Client: The site I want to cover, on a SnoaL-like domain-containing protein from Streptomyces, mixes greasy and aromatic side chains with charges of both signs. How can a 65-residue minibinder satisfy both kinds of surface?

The target is: MSDPCVSRSESSYRDVQEAAFRRVCDAMGSHDLDALVSVYTEDVHFVDKTLRWDLHGRDELRDHFGLWFAATSRLGMSALDRVHAAGRAAFLWRTFGTVLSGQRFDVPGTSLFTFTAAGQISHETVQWNLADLPDQAARDMGLRPAAASELFVAPVANGRGTEAARLVERHRARRKGIPEHHQG

The starting binder is: MSEKSKEVLEKQKELVKKKKEKHPDISKDELLAFAIGITFLLSFMYGPNEDETLDAMSEVIKELQ

Predicted structure:
Amino acid sequence: MSDPCVSRSESSYRDVQEAAFRRVCDAMGSHDLDALVSVYTEDVHFVDKTLRWDLHGRDELRDHFGLWFAATSRLGMSALDRVHAAGRAAFLWRTFGTVLSGQRFDVPGTSLFTFTAAGQISHETVQWNLADLPDQAARDMGLRPAAASELFVAPVANGRGTEAARLVERHRARRKGIPEHHQG
Amino acid sequence: MSEKSKEVLEKQKELVKKKKEKHPDISKDELLAFAIGITFLLSFMYGPNEDETLDAMSEVIKELQ
Repeated sequence: MSDPCVSRSESSYRDVQEAAFRRVCDAMGSHDLDALVSVYTEDVHFVDKTLRWDLHGRDELRDHFGLWFAATSRLGMSALDRVHAAGRAAFLWRTFGTVLSGQRFDVPGTSLFTFTAAGQISHETVQWNLADLPDQAARDMGLRPAAASELFVAPVANGRGTEAARLVERHRARRKGIPEHHQG
Repeated sequence: MSEKSKEVLEKQKELVKKKKEKHPDISKDELLAFAIGITFLLSFMYGPNEDETLDAMSEVIKELQ
């Protein structure tokens, strides 16, 4: 007797959602944009609240993730925890890797997914904390961790671009105008 | 700046331009926040030095003013 088509227990949609997330992680690890976008529907809606992305369709997804792939020599993603429901899942993850400068990173985040009946991702909302980037970036900019958070996380994450721009120009001017003999 | 860095920076500028085109009523605050966030990530990824990072951000800010 054949199995009823779609007649599945709670574990059935859990397995499909885990497989989809694993495909995303594998594509990230292999820098494979084609594999990545294939996990999503053609009309996917992808939102990253931290970077203020609001992407529609595979082409926009490819353009934006292509930036990440071009800027990293190593990139990976893995699950830390999850909650599954019919057609929806939340994953707590970490994204880690090495940027072209050789600096390592490892940042936690969350994704809320919506799946089609066929198991493709039709919607994803991502949130993470920009201040979780390595101290190296903040230190290289002459910022203490709290100041780096003030400069980029608060104004950028909250859409206060004019404030962020003012802070950028202030830091730029300070670095260009600080005489060597004042450094003691 | 490397050839790869220049190509990625031009791609980033195109993404900012497309953001404005897709959302013609976007506020200046929102567009600047989007652009600065992407430029910060690029600078983190290339890791050359703080001055180049701040110069890149300043150029993006200037173009959006």

Consultant: It starts with helix 2 against the hydrophobic residues, while helices 1 and 3 supply most of the salt bridges. Every structure here, and every gain, loss or tie, is computed rather than measured. Each candidate is compared with the reference, the best design so far, and mutations are always in the binder.

Client: State how leucine 32 to glutamate, alanine 33 to methionine, phenylalanine 44 to valine and methionine 45 to phenylalanine together alter the interaction.

Consultant: The predicted interaction is greatly diminished, with no reliable pose. In the reference, these helix 2 residues meet target Gly161, Gly159 and a hydrophobic patch including Trp68, Val99 and Phe105. Adding charge and reshaping so much packing could spoil the fit, but no single mutation can be blamed.

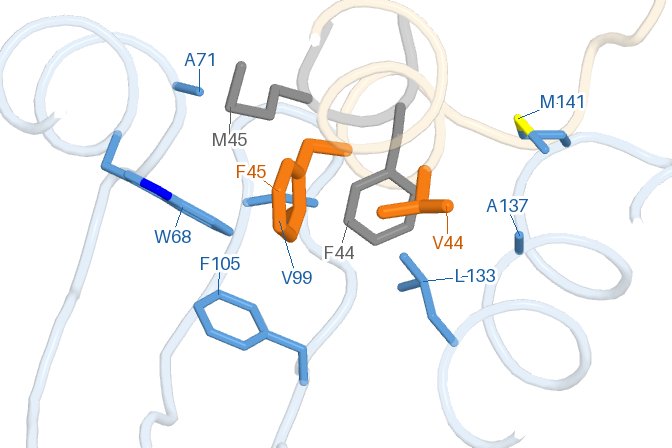
Methionine 45 to phenylalanine and phenylalanine 44 to valine near target Trp68, Val99 and Phe105, with old side chains gray, new ones orange and target residues blue. Only one of the repeated predictions is pictured each time, with dashes for its possible hydrogen bonds; only those that persist from model to model count as bonds in the text.

Client: If the binder carried leucine 32 to phenylalanine, isoleucine 36 to valine, glutamate 50 to glutamine and leucine 54 to isoleucine, would binding get stronger?

Consultant: No, predicted binding stays about the same. Gln50 gives up the salt bridge to target Arg175 but hydrogen-bonds to the Gly142 backbone, and Ile54 also leaves Arg175. Phe32 gains target Ala165, while Val36 trades it for Phe152. These exchanges may cancel, and the reference stands.

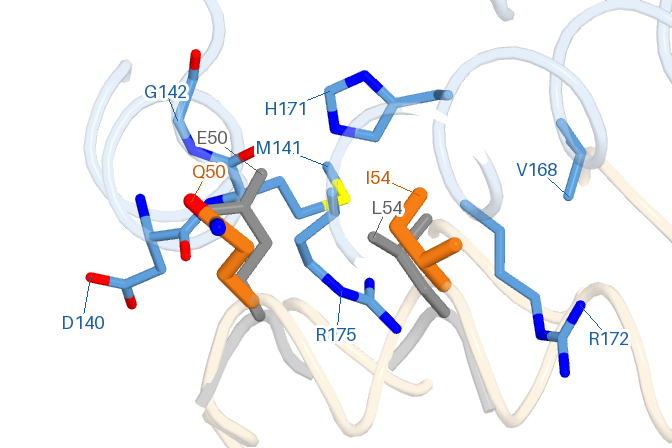
Glutamate 50 to glutamine and leucine 54 to isoleucine near target Gly142 and Arg175.

Client: Do lysine 19 to alanine, leucine 41 to glutamine, phenylalanine 44 to methionine and aspartate 55 to glutamate help or hurt?

Consultant: They hurt, in the prediction. Ala19 cannot hydrogen-bond to the target's Arg52 backbone, polar Gln41 loses Trp68, and Met44 finds no lasting contact where the aromatic ring lay against Val99, Phe105 and Leu133. Glu55 adds a salt bridge to target Lys176, apparently too little compensation.

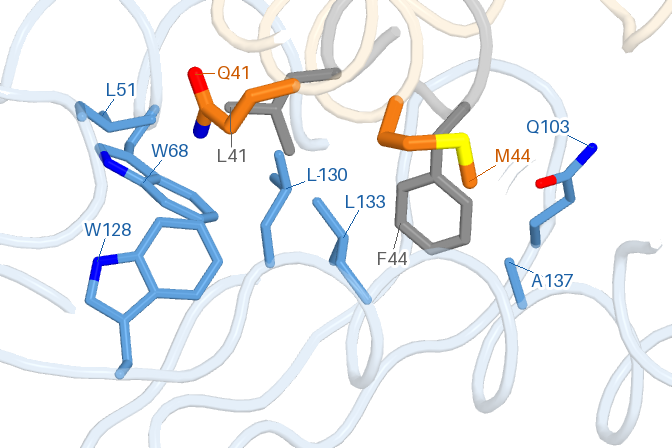
Phenylalanine 44 to methionine and leucine 41 to glutamine near target Leu51, Trp68 and Leu133.

Client: What's the binding outcome of leucine 32 to arginine, alanine 33 to glycine, phenylalanine 34 to isoleucine and leucine 54 to glycine?

Consultant: A large predicted reduction, leaving no trustworthy structure. Gly54 has no side chain to replace leucine's packing against target His171, Arg172 and Arg175. Glycines also tend to destabilize helices, so the binder's own shape may suffer.

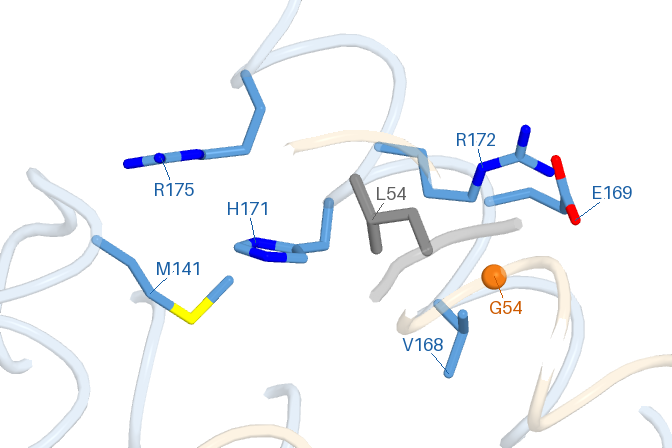
Leucine 54 to glycine near target His171, Arg172 and Arg175.

Client: How do methionine 45 to isoleucine and methionine 57 to leucine alter the interaction?

Consultant: The modelled interaction is diminished. Ile45 keeps target Val99 and gains Ala71, but loses Trp68 and the backbone hydrogen bond with Leu100. Leu57 keeps target Val168 but loses Phe152. Methionine's long, flexible chain seems to reach aromatic rings that these branched replacements miss here.

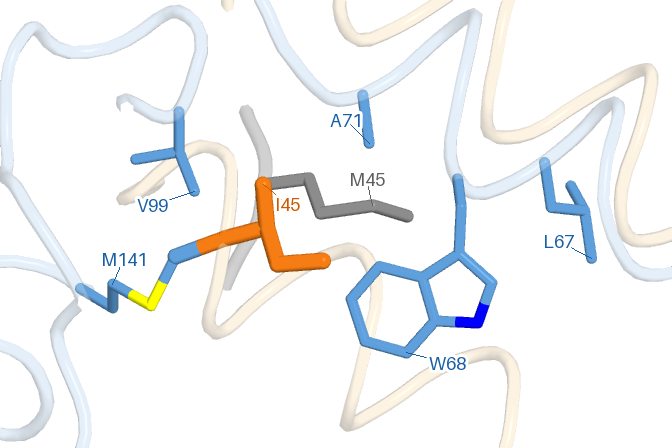
Methionine 45 to isoleucine near target Trp68, Ala71 and Val99.

Client: Would aspartate 29 to serine, phenylalanine 40 to serine, phenylalanine 44 to threonine and methionine 45 to isoleucine strengthen binding?

Consultant: No, it is expected to weaken. Of the target residues the rings covered, Ser40 retains only Phe152 and Thr44 only Leu133, probably leaving greasy surface bare. Ser29 loses the hydrogen bonds to target Thr162. Ile45 does reach Trp68 this time, but again lacks the Leu100 bond.

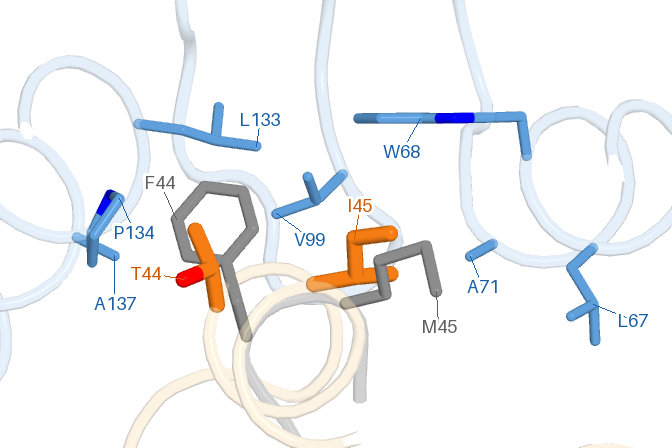
Phenylalanine 44 to threonine and methionine 45 to isoleucine near target Trp68, Val99 and Leu133.

Client: Do glutamate 30 to asparagine, leucine 32 to valine, alanine 33 to glutamine and methionine 45 to isoleucine help or hurt?

Consultant: They are predicted to hurt. Neutral Asn30 drops the salt bridge to target Arg52, and Ile45 shifts toward Ala70 and Ala71. Val32 still meets target Gly161, but Gln33 only brushes its neighbours and binder Asp29 loses its backbone bond to Gly161. New polar contacts from helix 1 apparently cannot make up for this.

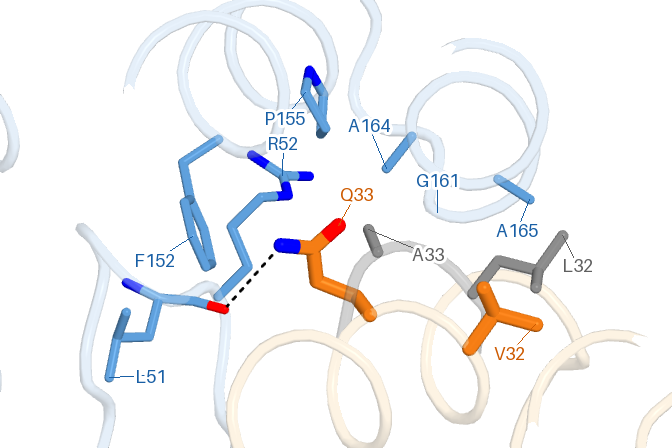
Alanine 33 to glutamine and leucine 32 to valine near target Arg52, Pro155 and Gly161.

Client: What comes of isoleucine 38 to leucine with phenylalanine 40 to methionine?

Consultant: No meaningful shift in predicted binding. Leu38 settles against target Trp53 and Leu67, which isoleucine only grazed. Met40 keeps target Leu130 and swaps Leu133, Met141 and Phe152 for Val153 and Val156. Another large hydrophobe seems acceptable at 40, though Leu38 could mask a cost. The reference is unchanged.

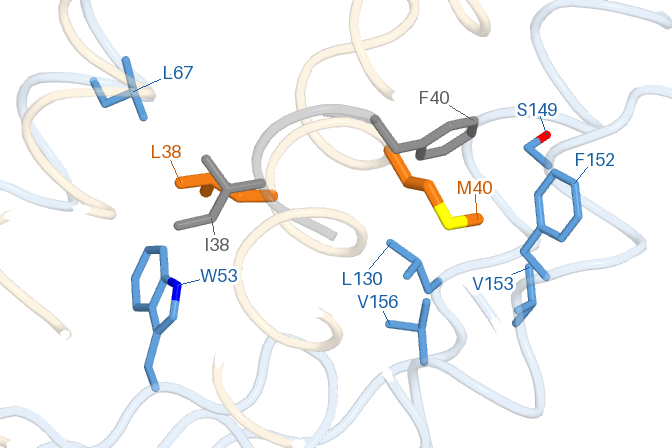
Phenylalanine 40 to methionine and isoleucine 38 to leucine near target Trp53, Leu130 and Val156.

Client: State the effect of lysine 18 to asparagine, aspartate 29 to glutamine, leucine 41 to phenylalanine and serine 58 to aspartate.

Consultant: The computed interaction is sharply diminished, and the binder cannot be placed with confidence. The original residues bridge to target Asp63, hydrogen-bond to Thr162 and Glu169, and nestle between Leu51 and Trp68. Asp58 might repel Glu169, and Phe41 might be too bulky.

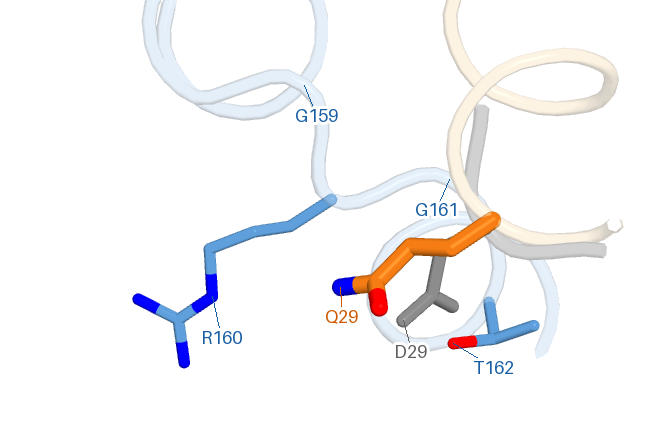
Aspartate 29 to glutamine near target Gly161 and Thr162.

Client: With alanine 33 to arginine and leucine 41 to tyrosine, would binding get stronger?

Consultant: No, the prediction is much weaker binding, again without a dependable pose. Ala33 sits against target Gly159, and Leu41 against Leu51 and Trp68. Both replacements are larger and more polar, so crowding at either place is plausible.

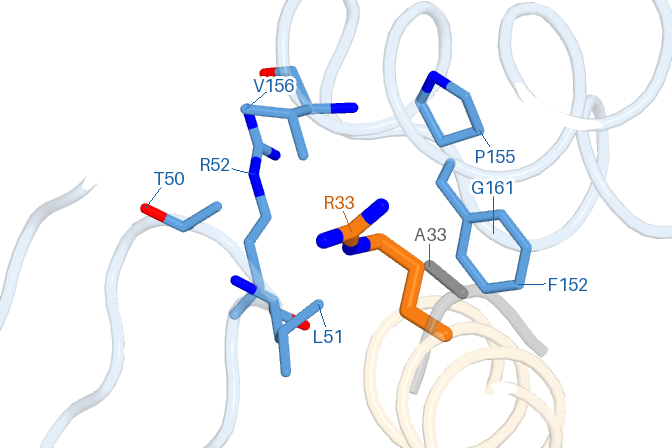
Alanine 33 to arginine near target Arg52, Pro155 and Val156.

Client: Do leucine 32 to isoleucine, phenylalanine 34 to tyrosine, glycine 47 to methionine and isoleucine 61 to leucine help or hurt?

Consultant: They hurt, by this estimate. Tyr34 gains packing on target Trp53 and a hydrogen bond to His64, Ile32 adds Thr162, and loop residue Met47 merely skims Met141. But Leu61 loses target Val168, and binder Ile36 loses Ala164 and Ala165. Looser packing along that target helix may outweigh the gains.

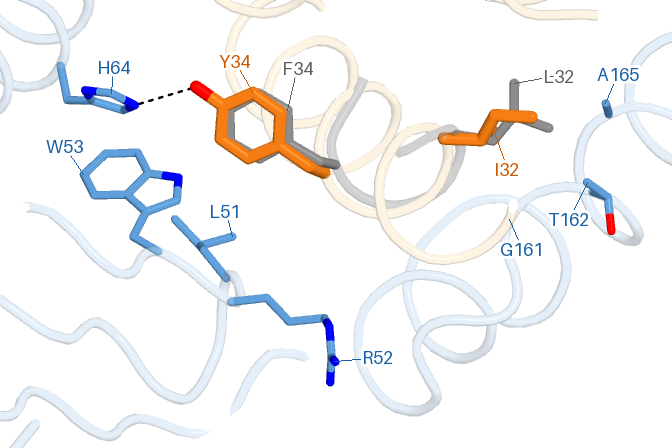
Phenylalanine 34 to tyrosine and leucine 32 to isoleucine near target Trp53, His64 and Thr162.

Client: What's the outcome of valine 8 to serine, lysine 11 to leucine, leucine 15 to histidine and alanine 33 to isoleucine?

Consultant: A steep predicted reduction, with no credible pose. Val8 and Lys11 have little or no target contact, whereas Leu15 rests on target His64. Branched Ile33 may not fit beside target Gly159, though the helix 1 mutations could also be responsible.

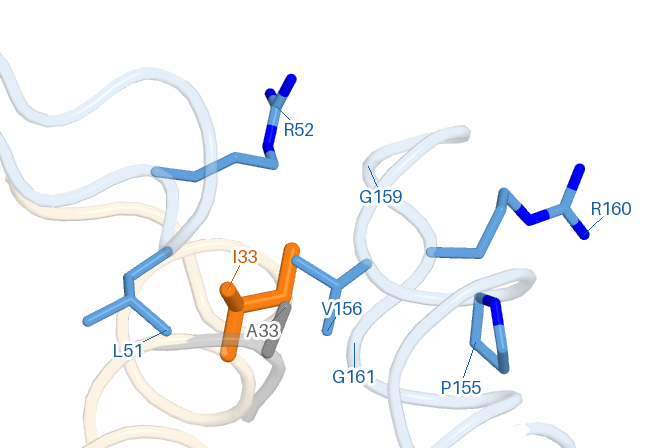
Alanine 33 to isoleucine near target Val156 and Gly159.

Client: How do isoleucine 36 to tyrosine and methionine 45 to leucine alter the interaction?

Consultant: It is diminished in the model. Despite its size, Tyr36 loses target Val156 and keeps just Ala164 and Ala165. Leu45 touches target Ala71 and Leu100 but gives up Trp68, Val99 and the backbone hydrogen bond. Shape appears to matter as much as greasiness.

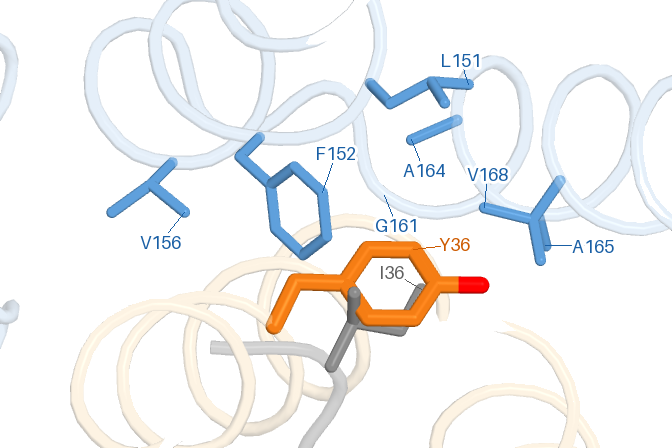
Isoleucine 36 to tyrosine near target Val156, Ala164 and Ala165.

Client: If the binder carried aspartate 51 to phenylalanine and serine 58 to threonine, would binding get stronger?

Consultant: Yes, it is predicted to, and this candidate becomes the reference. Phe51 replaces a salt bridge to target Arg175 with packing, which arginine's long, flat-ended side chain can support. Thr58 preserves the hydrogen bond to target Glu169 and the contact with Arg172. Binder Leu15 and Ile38 now meet target Trp53, but that also happens in an earlier tied candidate, so the source of the gain is uncertain.

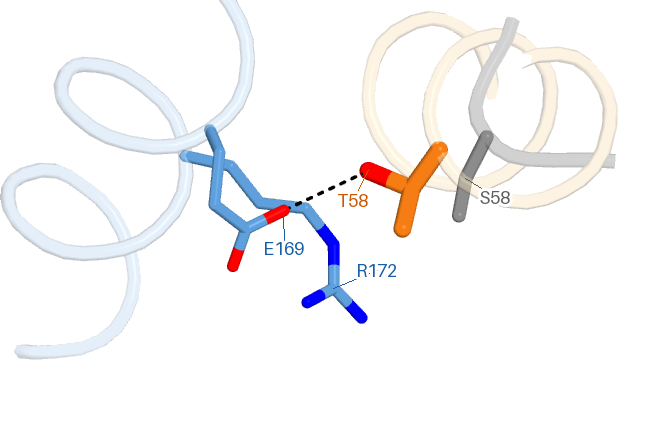
Serine 58 to threonine near target Glu169 and Arg172.

Client: Do leucine 32 to alanine and threonine 58 to tyrosine help or hurt?

Consultant: They hurt predicted binding relative to the new reference. Ala32 loses target Ala165, which leucine now reaches, though it picks up Thr162. Tyr58 lies against target Glu169 and Arg172 without the hydrogen bond, perhaps because its hydroxyl is held too far out.

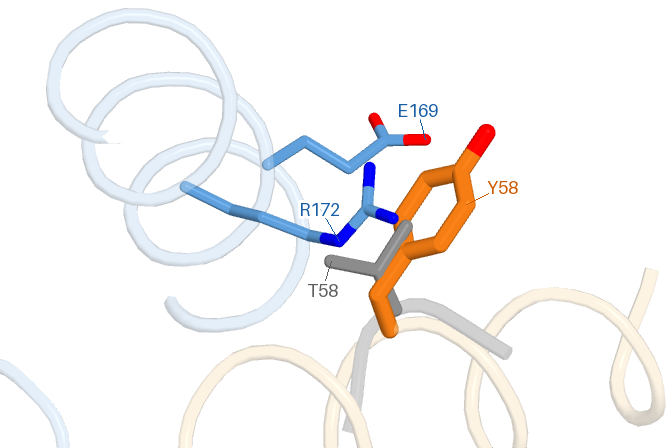
Threonine 58 to tyrosine near target Glu169 and Arg172.

Client: What's the binding outcome of lysine 13 to glutamate, phenylalanine 51 to aspartate, alanine 56 to leucine and threonine 58 to serine?

Consultant: A predicted improvement, making this the reference. Asp51 restores the salt bridge to target Arg175, and Ser58 keeps the Glu169 hydrogen bond. Binder Phe44 and Met45 gain backbone hydrogen bonds to target Ser101, and Phe44 also to Gln103. Neither Glu13 nor Leu56 steadily touches the target, so any effect of theirs is presumably indirect, perhaps through the binder's fold.

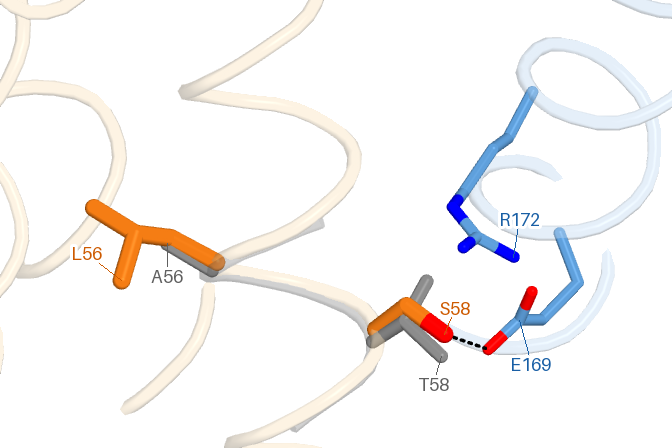
Threonine 58 to serine and alanine 56 to leucine, with target Glu169 and Arg172.

Client: Which design is best overall?

Consultant: That last candidate, with a confidently modelled interface and far better predicted binding than the start. Positions 51 and 58 have reverted, so only lysine 13 to glutamate and alanine 56 to leucine remain. The gain belongs to that pair, although their separate shares are unknown.

Its sequence is: MSEKSKEVLEKQEELVKKKKEKHPDISKDELLAFAIGITFLLSFMYGPNEDETLDLMSEVIKELQ

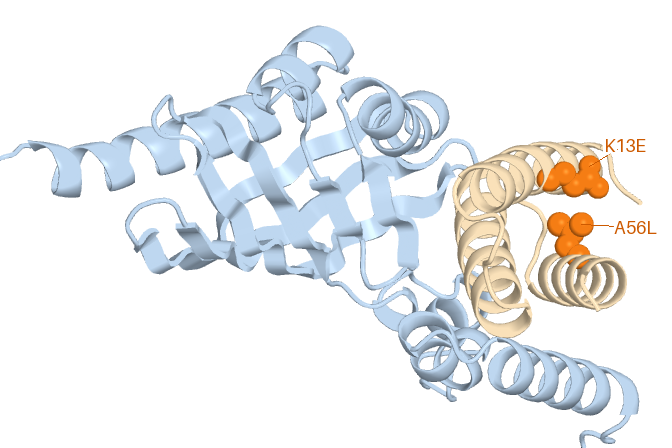
The final complex, with the target pale blue, the binder pale orange and side chains differing from the start as orange spheres.

Client: So what does this target want from a binder?

Consultant: The predictions favor a hydrophobic helix 2: a large nonpolar residue at 40, Leu41 against target Leu51 and Trp68, Phe44 against Val99 and Phe105, and Met45 reaching Trp68 with its backbone bonded to Leu100. They also favor Ala33 and a moderate aliphatic residue at 36 near target Val156, with Met57 and Ile61 covering Val168.

Around that core, they favor binder Lys18 and Lys22 facing target Asp63 and Glu60, Asp29 bonded to Thr162, Glu30 facing Arg52, and helix 3 acids facing Arg172 and Arg175, although phenylalanine also serves at 51. Position 58 suits a small hydroxyl for target Glu169. Away from the interface, keep Glu13 and Leu56 together.

They argue against replacing Ala33 or Met45, putting aromatic or polar residues at 41, and shrinking the rings at 40 and 44 to small polar groups. Since the mutations come in groups, these warnings rest on patterns rather than isolated effects.